Editing a Minibinder Against the Flagellar Secretion Chaperone FliS

The starting design is a 90-residue minibinder that lays two helices against a mostly helical surface of FliS, a flagellar secretion chaperone from Burkholderiales. Every complex described here is a computed model, and every binding outcome is a prediction drawn from such models, with nothing measured.

Target sequence: MFSSTGFSKANAYRQVGVHSGVEDASPHMLIQMLFDGLFQSLNAARGAIERGDIEEKGQLISRSVRILQEGLIMGLDMEKGGELAANLRLLYDYCVAQLTKANLHSDASLVEEVIGVLQPVAQGWKEIGSQVDTVARGD

Starting design: MSEEEEEELKEELRELPREFARGFMEYMPEIHALLVAIRELKRRGDPEDEEELRELEEELEEKIKEAYEFFVEVTRRMARVIEKLEEAER

The predicted pose of the binder on its target:
Amino acid sequence: MFSSTGFSKANAYRQVGVHSGVEDASPHMLIQMLFDGLFQSLNAARGAIERGDIEEKGQLISRSVRILQEGLIMGLDMEKGGELAANLRLLYDYCVAQLTKANLHSDASLVEEVIGVLQPVAQGWKEIGSQVDTVARGD
Amino acid sequence: MSEEEEEELKEELRELPREFARGFMEYMPEIHALLVAIRELKRRGDPEDEEELRELEEELEEKIKEAYEFFVEVTRRMARVIEKLEEAER
């Protein structure tokens, strides 16, 4: 389902502000870092909207959209992931659309919607990593 | 579409990712256990284990297919909800 095809370590590092200590990250860890950066940015964007800080809101929503588009969507393997990858692409595209509306209207409830939709997906991704890492190290 | 119908769709979209996440808890432990068992038999290399190895590999393939079908079904429902929400905005 998820693949490194079309996915760049340099791009992932850039989107989440990675330092040298994470250059050895596994593909799974890189996706986890994308989700972590996304939620950090989304929560900050909600706060910026609530404070009326238009410049900060725009920057944080733009960062969130880039993580979705350049990290998570680009990381989908549409050939090997089949209908699952296609459906996840639609979900991520919906989230981008909602964030775009949230930015245009300064609507924190749309940011909250995106957080609510994506957080369980990210939790599920985290659970896969714990299982895969165990098998890979079982030698 | 009424506001009531839209809110129901939005609630469904919030709940379906939770069902997606629960699928990992349902399927991954068994897949992991099968992978560990298969790796151990291959490491031993005992010809007497060939039938058990084949059976475990078949079971693994079946479980992976079940997991994939579950995730496809959940995400298909998400896609249908999203489509309805987007059609209402046209």

Binder helix 1 follows the target from E113 to G138. It begins with a salt bridge from K10 to target E113, sets F20 and F24 against a largely nonpolar stretch, and ends with R39 hydrogen bonding to the backbone of target V135. On helix 2, Y68, F71, V72 and T75 gather around target L84, while I82 and L85 meet target Y94. Binder R76 and E89 form salt bridges with target E83 and K101, respectively. Each variant is made by editing the working design, the best binder found up to that point, and is compared with it.

1. The edits are F20→M, L85→K and E89→K. Binder F20 rests on target L88 and V121, L85 on target Y94, and E89 pairs with target K101. The combination is predicted to be severely damaging, and the binder can no longer be placed reliably. Losing an aromatic ring, charging a nonpolar contact and setting lysine opposite lysine could each contribute, but their effects cannot be separated.

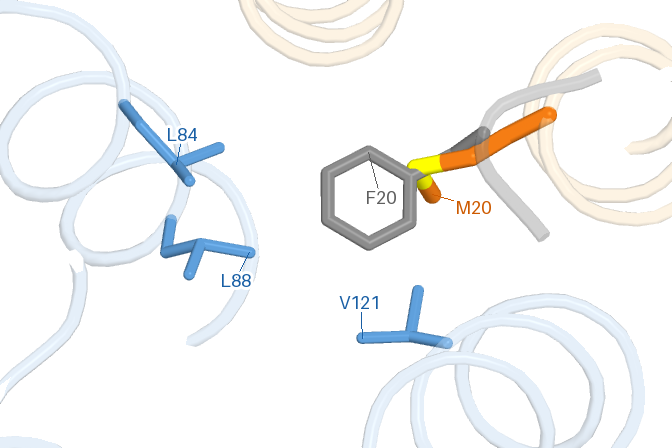
The F20→M edit beside target L84, L88 and V121, with the old side chain in gray, the new one in orange and target residues in blue. These views use one predicted model apiece and draw its polar contacts as dashes; the text counts only contacts that most of the models share.

2. F20→Y adds a hydroxyl to the ring that touches target L88 and V121. The edit is predicted to be tolerated, with essentially no change in binding. Tyrosine meets the same two residues, which suggests that the ring does the work and the hydroxyl adds little. The working design keeps F20.

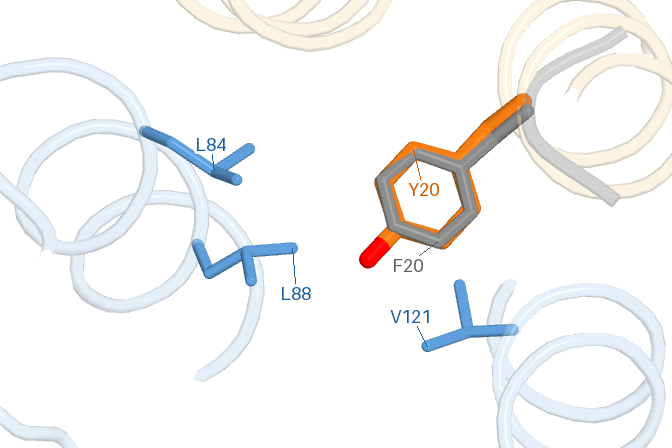
The F20→Y edit with target L84, L88 and V121.

3. V72→T, T75→L and R76→K alter a cluster on helix 2. Binder V72 touches target E83 and L84, and R76 pairs with target E83. Binder T75 sits among target L84, N87 and L88, hydrogen bonding to N87. Predicted affinity is far lower, and no dependable bound arrangement emerges. Leucine cannot make threonine's side-chain hydrogen bond and may crowd the site, though the added polarity at 72 and the shorter reach at 76 may also matter.

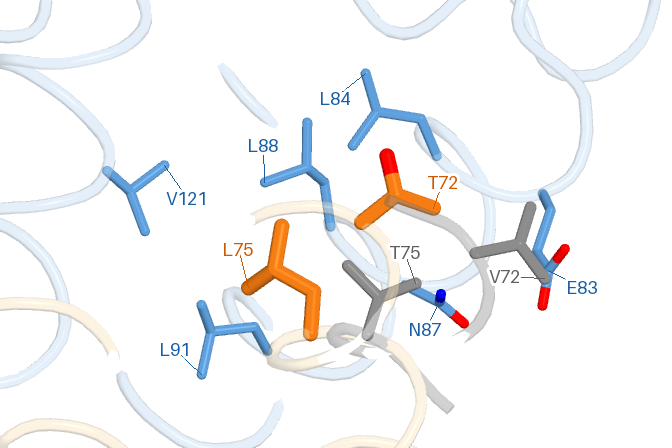
The T75→L and V72→T edits with target E83, L84, N87, L88, L91 and V121.

4. R43→K exchanges one positive side chain for another at a helix 1 position that makes no lasting contact with FliS. The edit is predicted to be harmless but brings no gain. Lysine also stays clear of the target, so the interface probably has little to register. R43 stays.

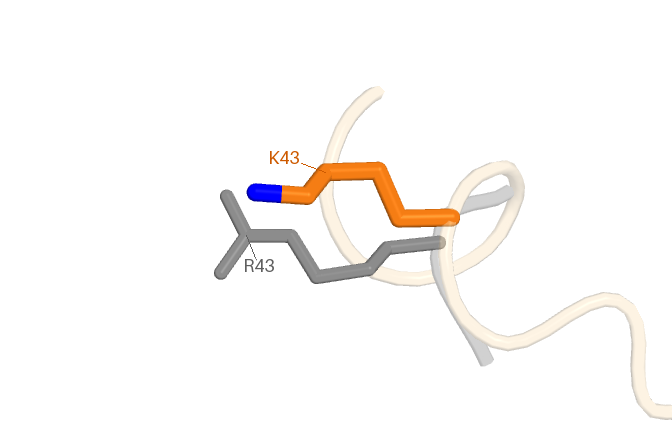
The R43→K edit, with the old binder laid onto the new pose and no target residue near enough to draw.

5. H32→Y and E40→R both lie in the later turns of helix 1. Binder H32 touches target Q131 and T134, while E40 has no regular partner on FliS. This variant is a better predicted binder and becomes the working design. Y32 lies against target V132 and V135, and R40 forms a salt bridge with target D139. Binder F24 also gains contact with target W125, and binder P29 with target Q131. The larger ring plausibly suits the two valines, and the charge reversal suits the aspartate, but neither edit can be credited alone.

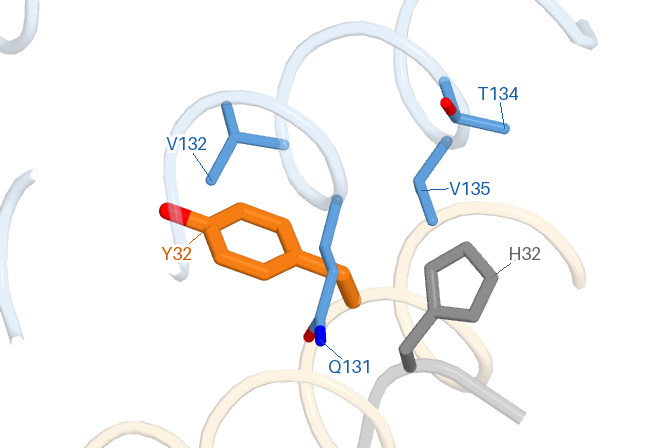
The H32→Y edit with target Q131, V132, T134 and V135.

6. The edits are K10→E, V72→A and E89→K. Binder K10 and E89 make salt bridges with target E113 and K101, and binder V72 covers target E83 and L84. Together the edits are predicted to be very harmful, leaving the binder's placement uncertain. Both salt bridges become like-charge pairings and alanine offers less surface than valine, so repulsion and lost packing are both reasonable suspects. None of the edits is kept.

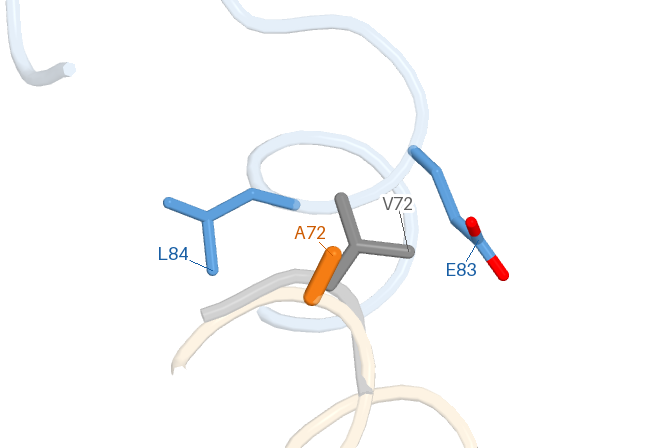
The V72→A edit with target E83 and L84.

7. F24→Y modifies the ring that lies over target G124, W125 and I128. Predicted affinity is lower, and F24 is retained. Tyrosine touches the same residues, so the contacts alone do not explain the loss. Glycine leaves a hollow on a helix surface where a ring can settle, and a hydroxyl in that nonpolar setting may give up water without finding a hydrogen-bond partner.

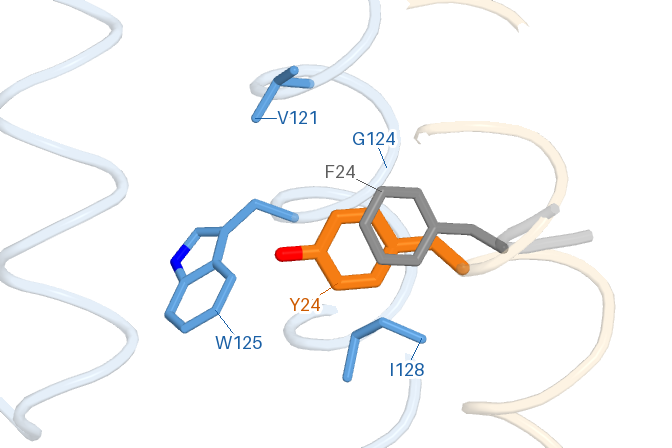
The F24→Y edit with target V121, G124, W125 and I128.

8. Y68→S shortens a side chain that leans on target L84 and hydrogen bonds to the backbone of target G81 and E83. The variant is a much poorer predicted binder and is set aside. S68 makes no consistent contact with FliS, and binder F24 loses target W125. Serine still has a hydroxyl, but it probably cannot carry it as far as the target backbone, and it has no ring to cover the leucine.

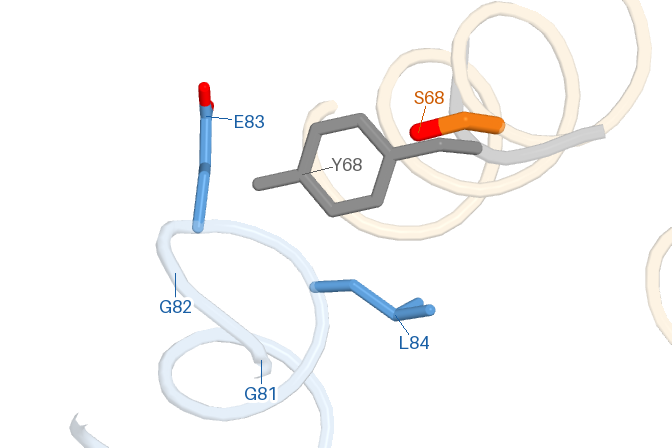
The Y68→S edit with target G81, G82, E83 and L84.

9. I64→E replaces a nonpolar side chain with an acidic one on helix 2, where the isoleucine has no persistent contact with the target. The edit is predicted to be strongly advantageous and joins the working design. E64 has no lasting target contact either, but binder F24 now reaches target V121 and binder M25 reaches target I128. The effect may be indirect, through the seating of the helices or the binder's overall charge; the contacts do not establish the cause.

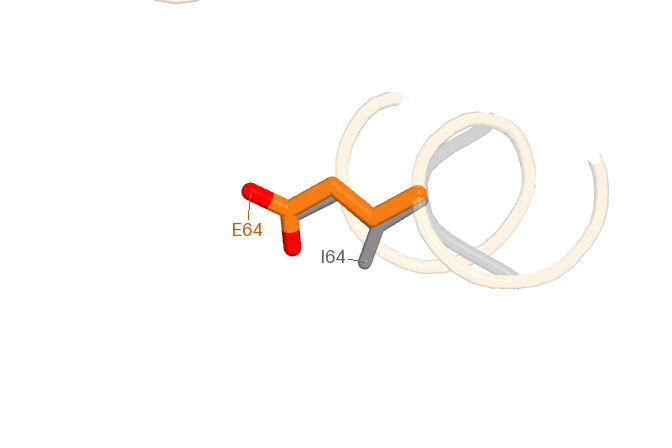
The I64→E edit, with no target residue close enough to be shown.

10. T75→H puts a ring in place of the threonine that fits among target L84, N87 and L88 and hydrogen bonds to N87. Predicted affinity is much lower, and the model offers no trustworthy bound position. Histidine can form hydrogen bonds, but it is probably too bulky or differently shaped for this spot. Since the edit stands alone, it shows that position 75 is sensitive in its own right, which variant 3 could not. T75 stays.

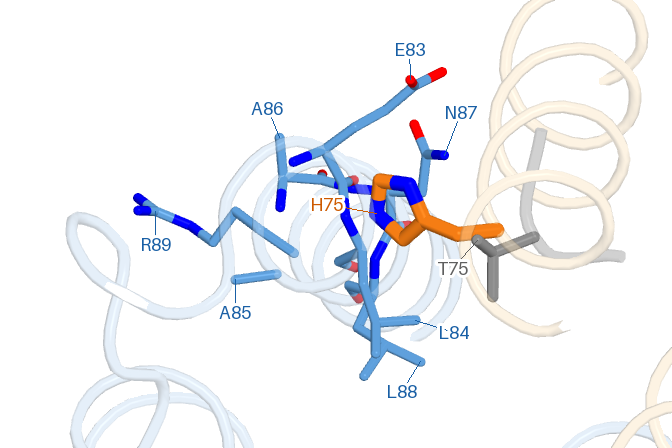
The T75→H edit, with the variant laid onto the earlier design's pose beside target residues E83 through R89.

11. F24→Y is paired with A79→V. Binder F24 now contacts target V121, G124, W125 and I128, whereas A79 only grazes target N87 and L90. The pair is predicted to be highly damaging and is dropped. V79 makes fuller contact with both its neighbors, but Y24 keeps only target W125 and I128. Binder Y32 loses target V135 and L85 loses target Y94, although R40 gains packing against target D139. The tyrosine was already unfavorable alone, and the larger valine may add to the cost by nudging the helices out of place.

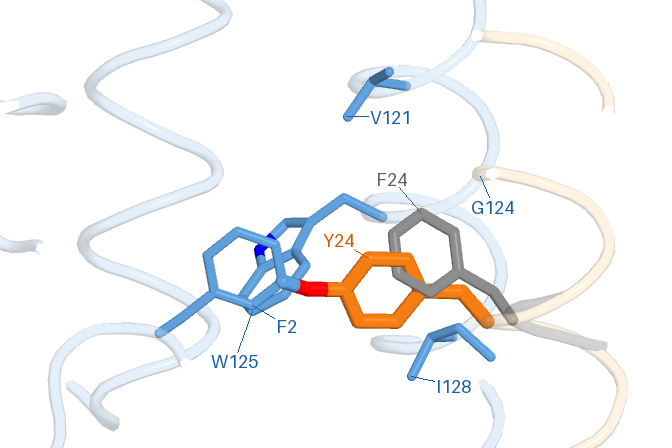
The F24→Y edit with target F2, V121, G124, W125 and I128.

12. A21→G accompanies F24→Y. Binder A21 brushes target P120, V121 and G124, one helical turn from where F24 covers target V121, G124, W125 and I128. This is a far poorer predicted binder, and the working design is unchanged. G21 lightly touches target P120 and G124. Y24 meets target F2, G124 and I128 but gives up V121 and W125, and binder P29 loses target Q131. A displaced ring is a plausible cause, though the share due to glycine is unknown.

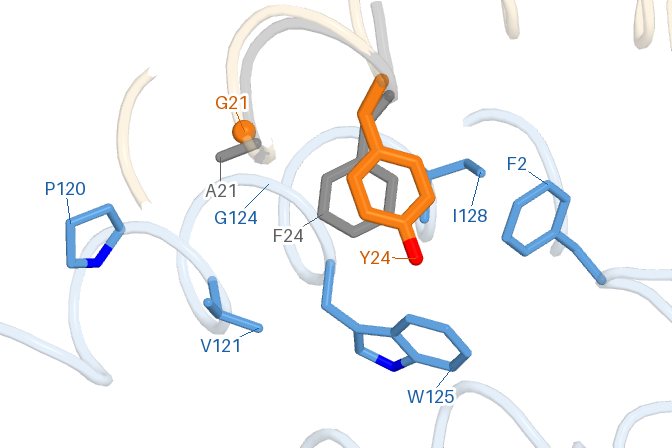
The F24→Y and A21→G edits with target F2, P120, V121, G124, W125 and I128.

13. The edits are P17→E and F24→L. Binder P17 rests on target V117, and F24 spans the target patch from V121 to I128. The result is a large drop in predicted affinity, so neither edit is adopted. The binder shifts on its target, with E17 touching target V117 and P120 and L24 reaching only target G124. Leucine probably cannot cover the patch as a flat ring does, and glutamate may be poorly suited to its nonpolar neighbors.

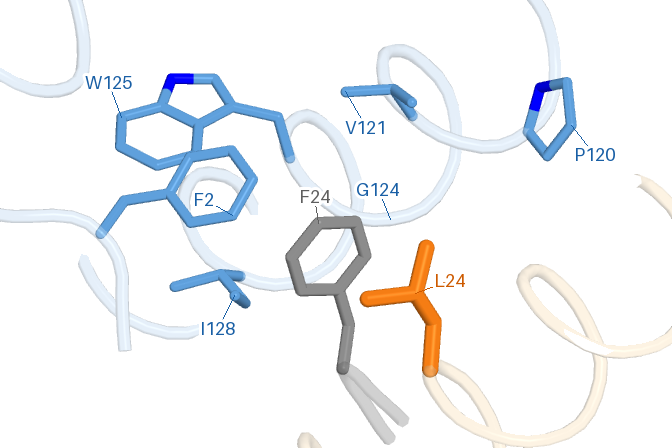
The F24→L edit with target F2, P120, V121, G124, W125 and I128.

14. Y32→Q is combined with A67→L. Binder Y32 lies along target Q131, V132 and V135, while A67 has no sustained contact with FliS. The edits are predicted to be markedly harmful and are discarded. Q32 keeps target Q131 and V135 but loses V132, and the binder moves. Its M28 picks up target F7, while its F24, M25 and P29 lose target V121, I128 and Q131, respectively. Either the missing ring or the extra bulk at 67 could cause this repositioning.

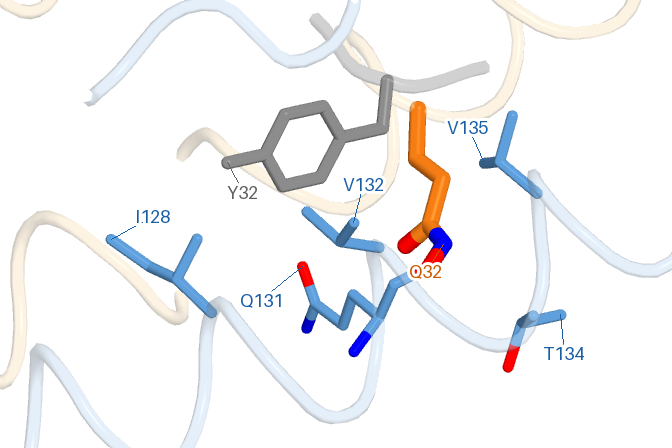
The Y32→Q edit with target I128, Q131, V132, T134 and V135.

15. Y68→F and L85→I remove a hydroxyl and move a branch point. Binder Y68 bonds to the backbone of target G81 and E83 and touches L84, and binder L85 rests on target Y94. Predicted binding is much weaker, and both original residues stay. F68 touches target G81 and L84 without the hydrogen bonds, and I85 scarcely reaches target Y94. Binder A21 gains contact with target P120, while F24 loses target V121. Read with variant 8, this suggests that position 68 needs both ring and hydroxyl, although the looser fit at 85 may share the blame.

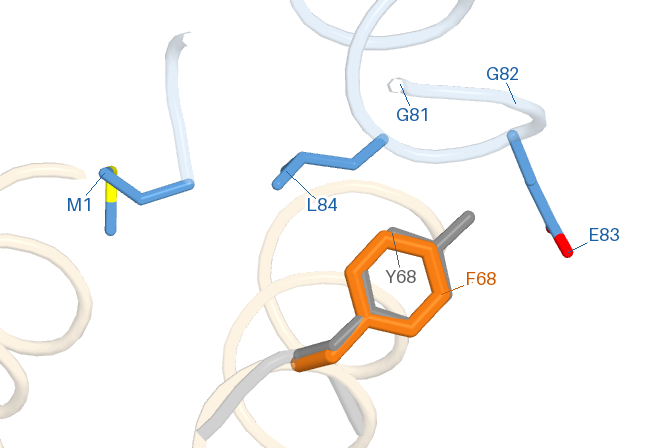
The Y68→F edit with target M1, G81, G82, E83 and L84.

16. P17→V, A21→G and V36→R all fall on helix 1. Binder P17 contacts target V117, A21 skims target P120, V121 and G124, and V36 just reaches target V135. The set is predicted to be helpful and enters the working design. V17 touches target L91, V117 and P120, and R36 lies against target T134 and V135. G21 stays in light contact with target P120 and G124, and F24 loses target V121. Broader packing at 17 and 36 may explain the gain, and replacing proline may also steady the helix, but no single edit is isolated.

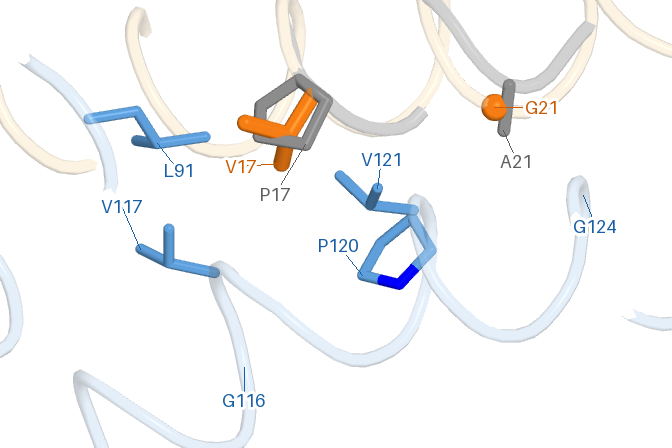
The P17→V and A21→G edits with target L91, G116, V117, P120, V121 and G124.

17. P29→S replaces the helix 1 proline that sits against target Q131. The edit is predicted to be very damaging, and P29 is kept. S29 forms a hydrogen bond to the same glutamine, so the contacts do not readily account for the loss. Proline may give the helix a shape that suits FliS, or its packing may be worth more than a hydrogen bond that competes with water.

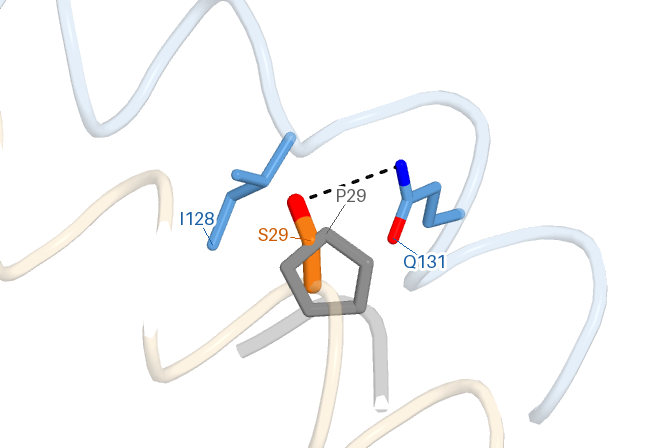
The P29→S edit with target I128 and Q131.

The best design overall is variant 16, which carries P17→V, A21→G, H32→Y, V36→R, E40→R and I64→E. Its predicted affinity is far higher than that of the starting design, and its interface is modeled with confidence.

Final design: MSEEEEEELKEELRELVREFGRGFMEYMPEIYALLRAIRRLKRRGDPEDEEELRELEEELEEKEKEAYEFFVEVTRRMARVIEKLEEAER

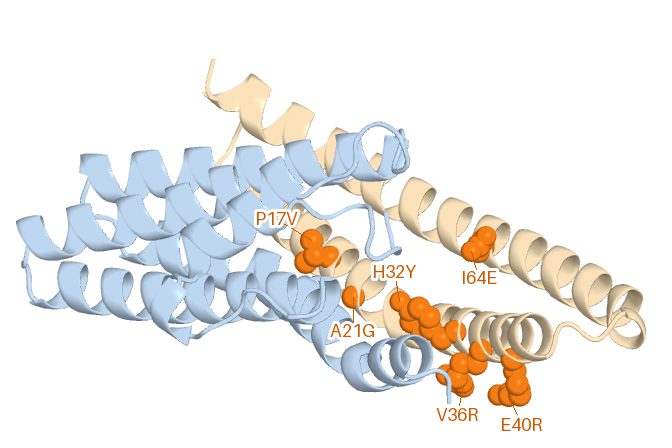
The whole final complex, with the target in pale blue, the binder in pale orange and the side chains that differ from the start as orange spheres.

On binder helix 1, the predictions favor a run of nonpolar and aromatic side chains. Position 20 accepts phenylalanine or tyrosine against target L88 and V121, whereas position 24 prefers phenylalanine over target G124, W125 and I128. Proline is favored over serine at 29. Valine at 17, tyrosine at 32 and arginine at 36 extend the contact surface from target L91 to V135, although each arrives with other edits.

On helix 2, the predictions favor tyrosine at 68, reaching the target backbone while covering target L84, and a compact, hydrogen-bonding threonine at 75 beside target N87. Glutamate is strongly preferred to isoleucine at 64 despite having no lasting target contact. Evidence from combined edits also supports keeping nonpolar V72 and L85, along with binder K10, R76 and E89 opposite target E113, E83 and K101. The changes to avoid, on these predictions, are a hydroxyl or a smaller side chain at 24, a short side chain at 68, added bulk at 75, and like charges facing each other across the interface.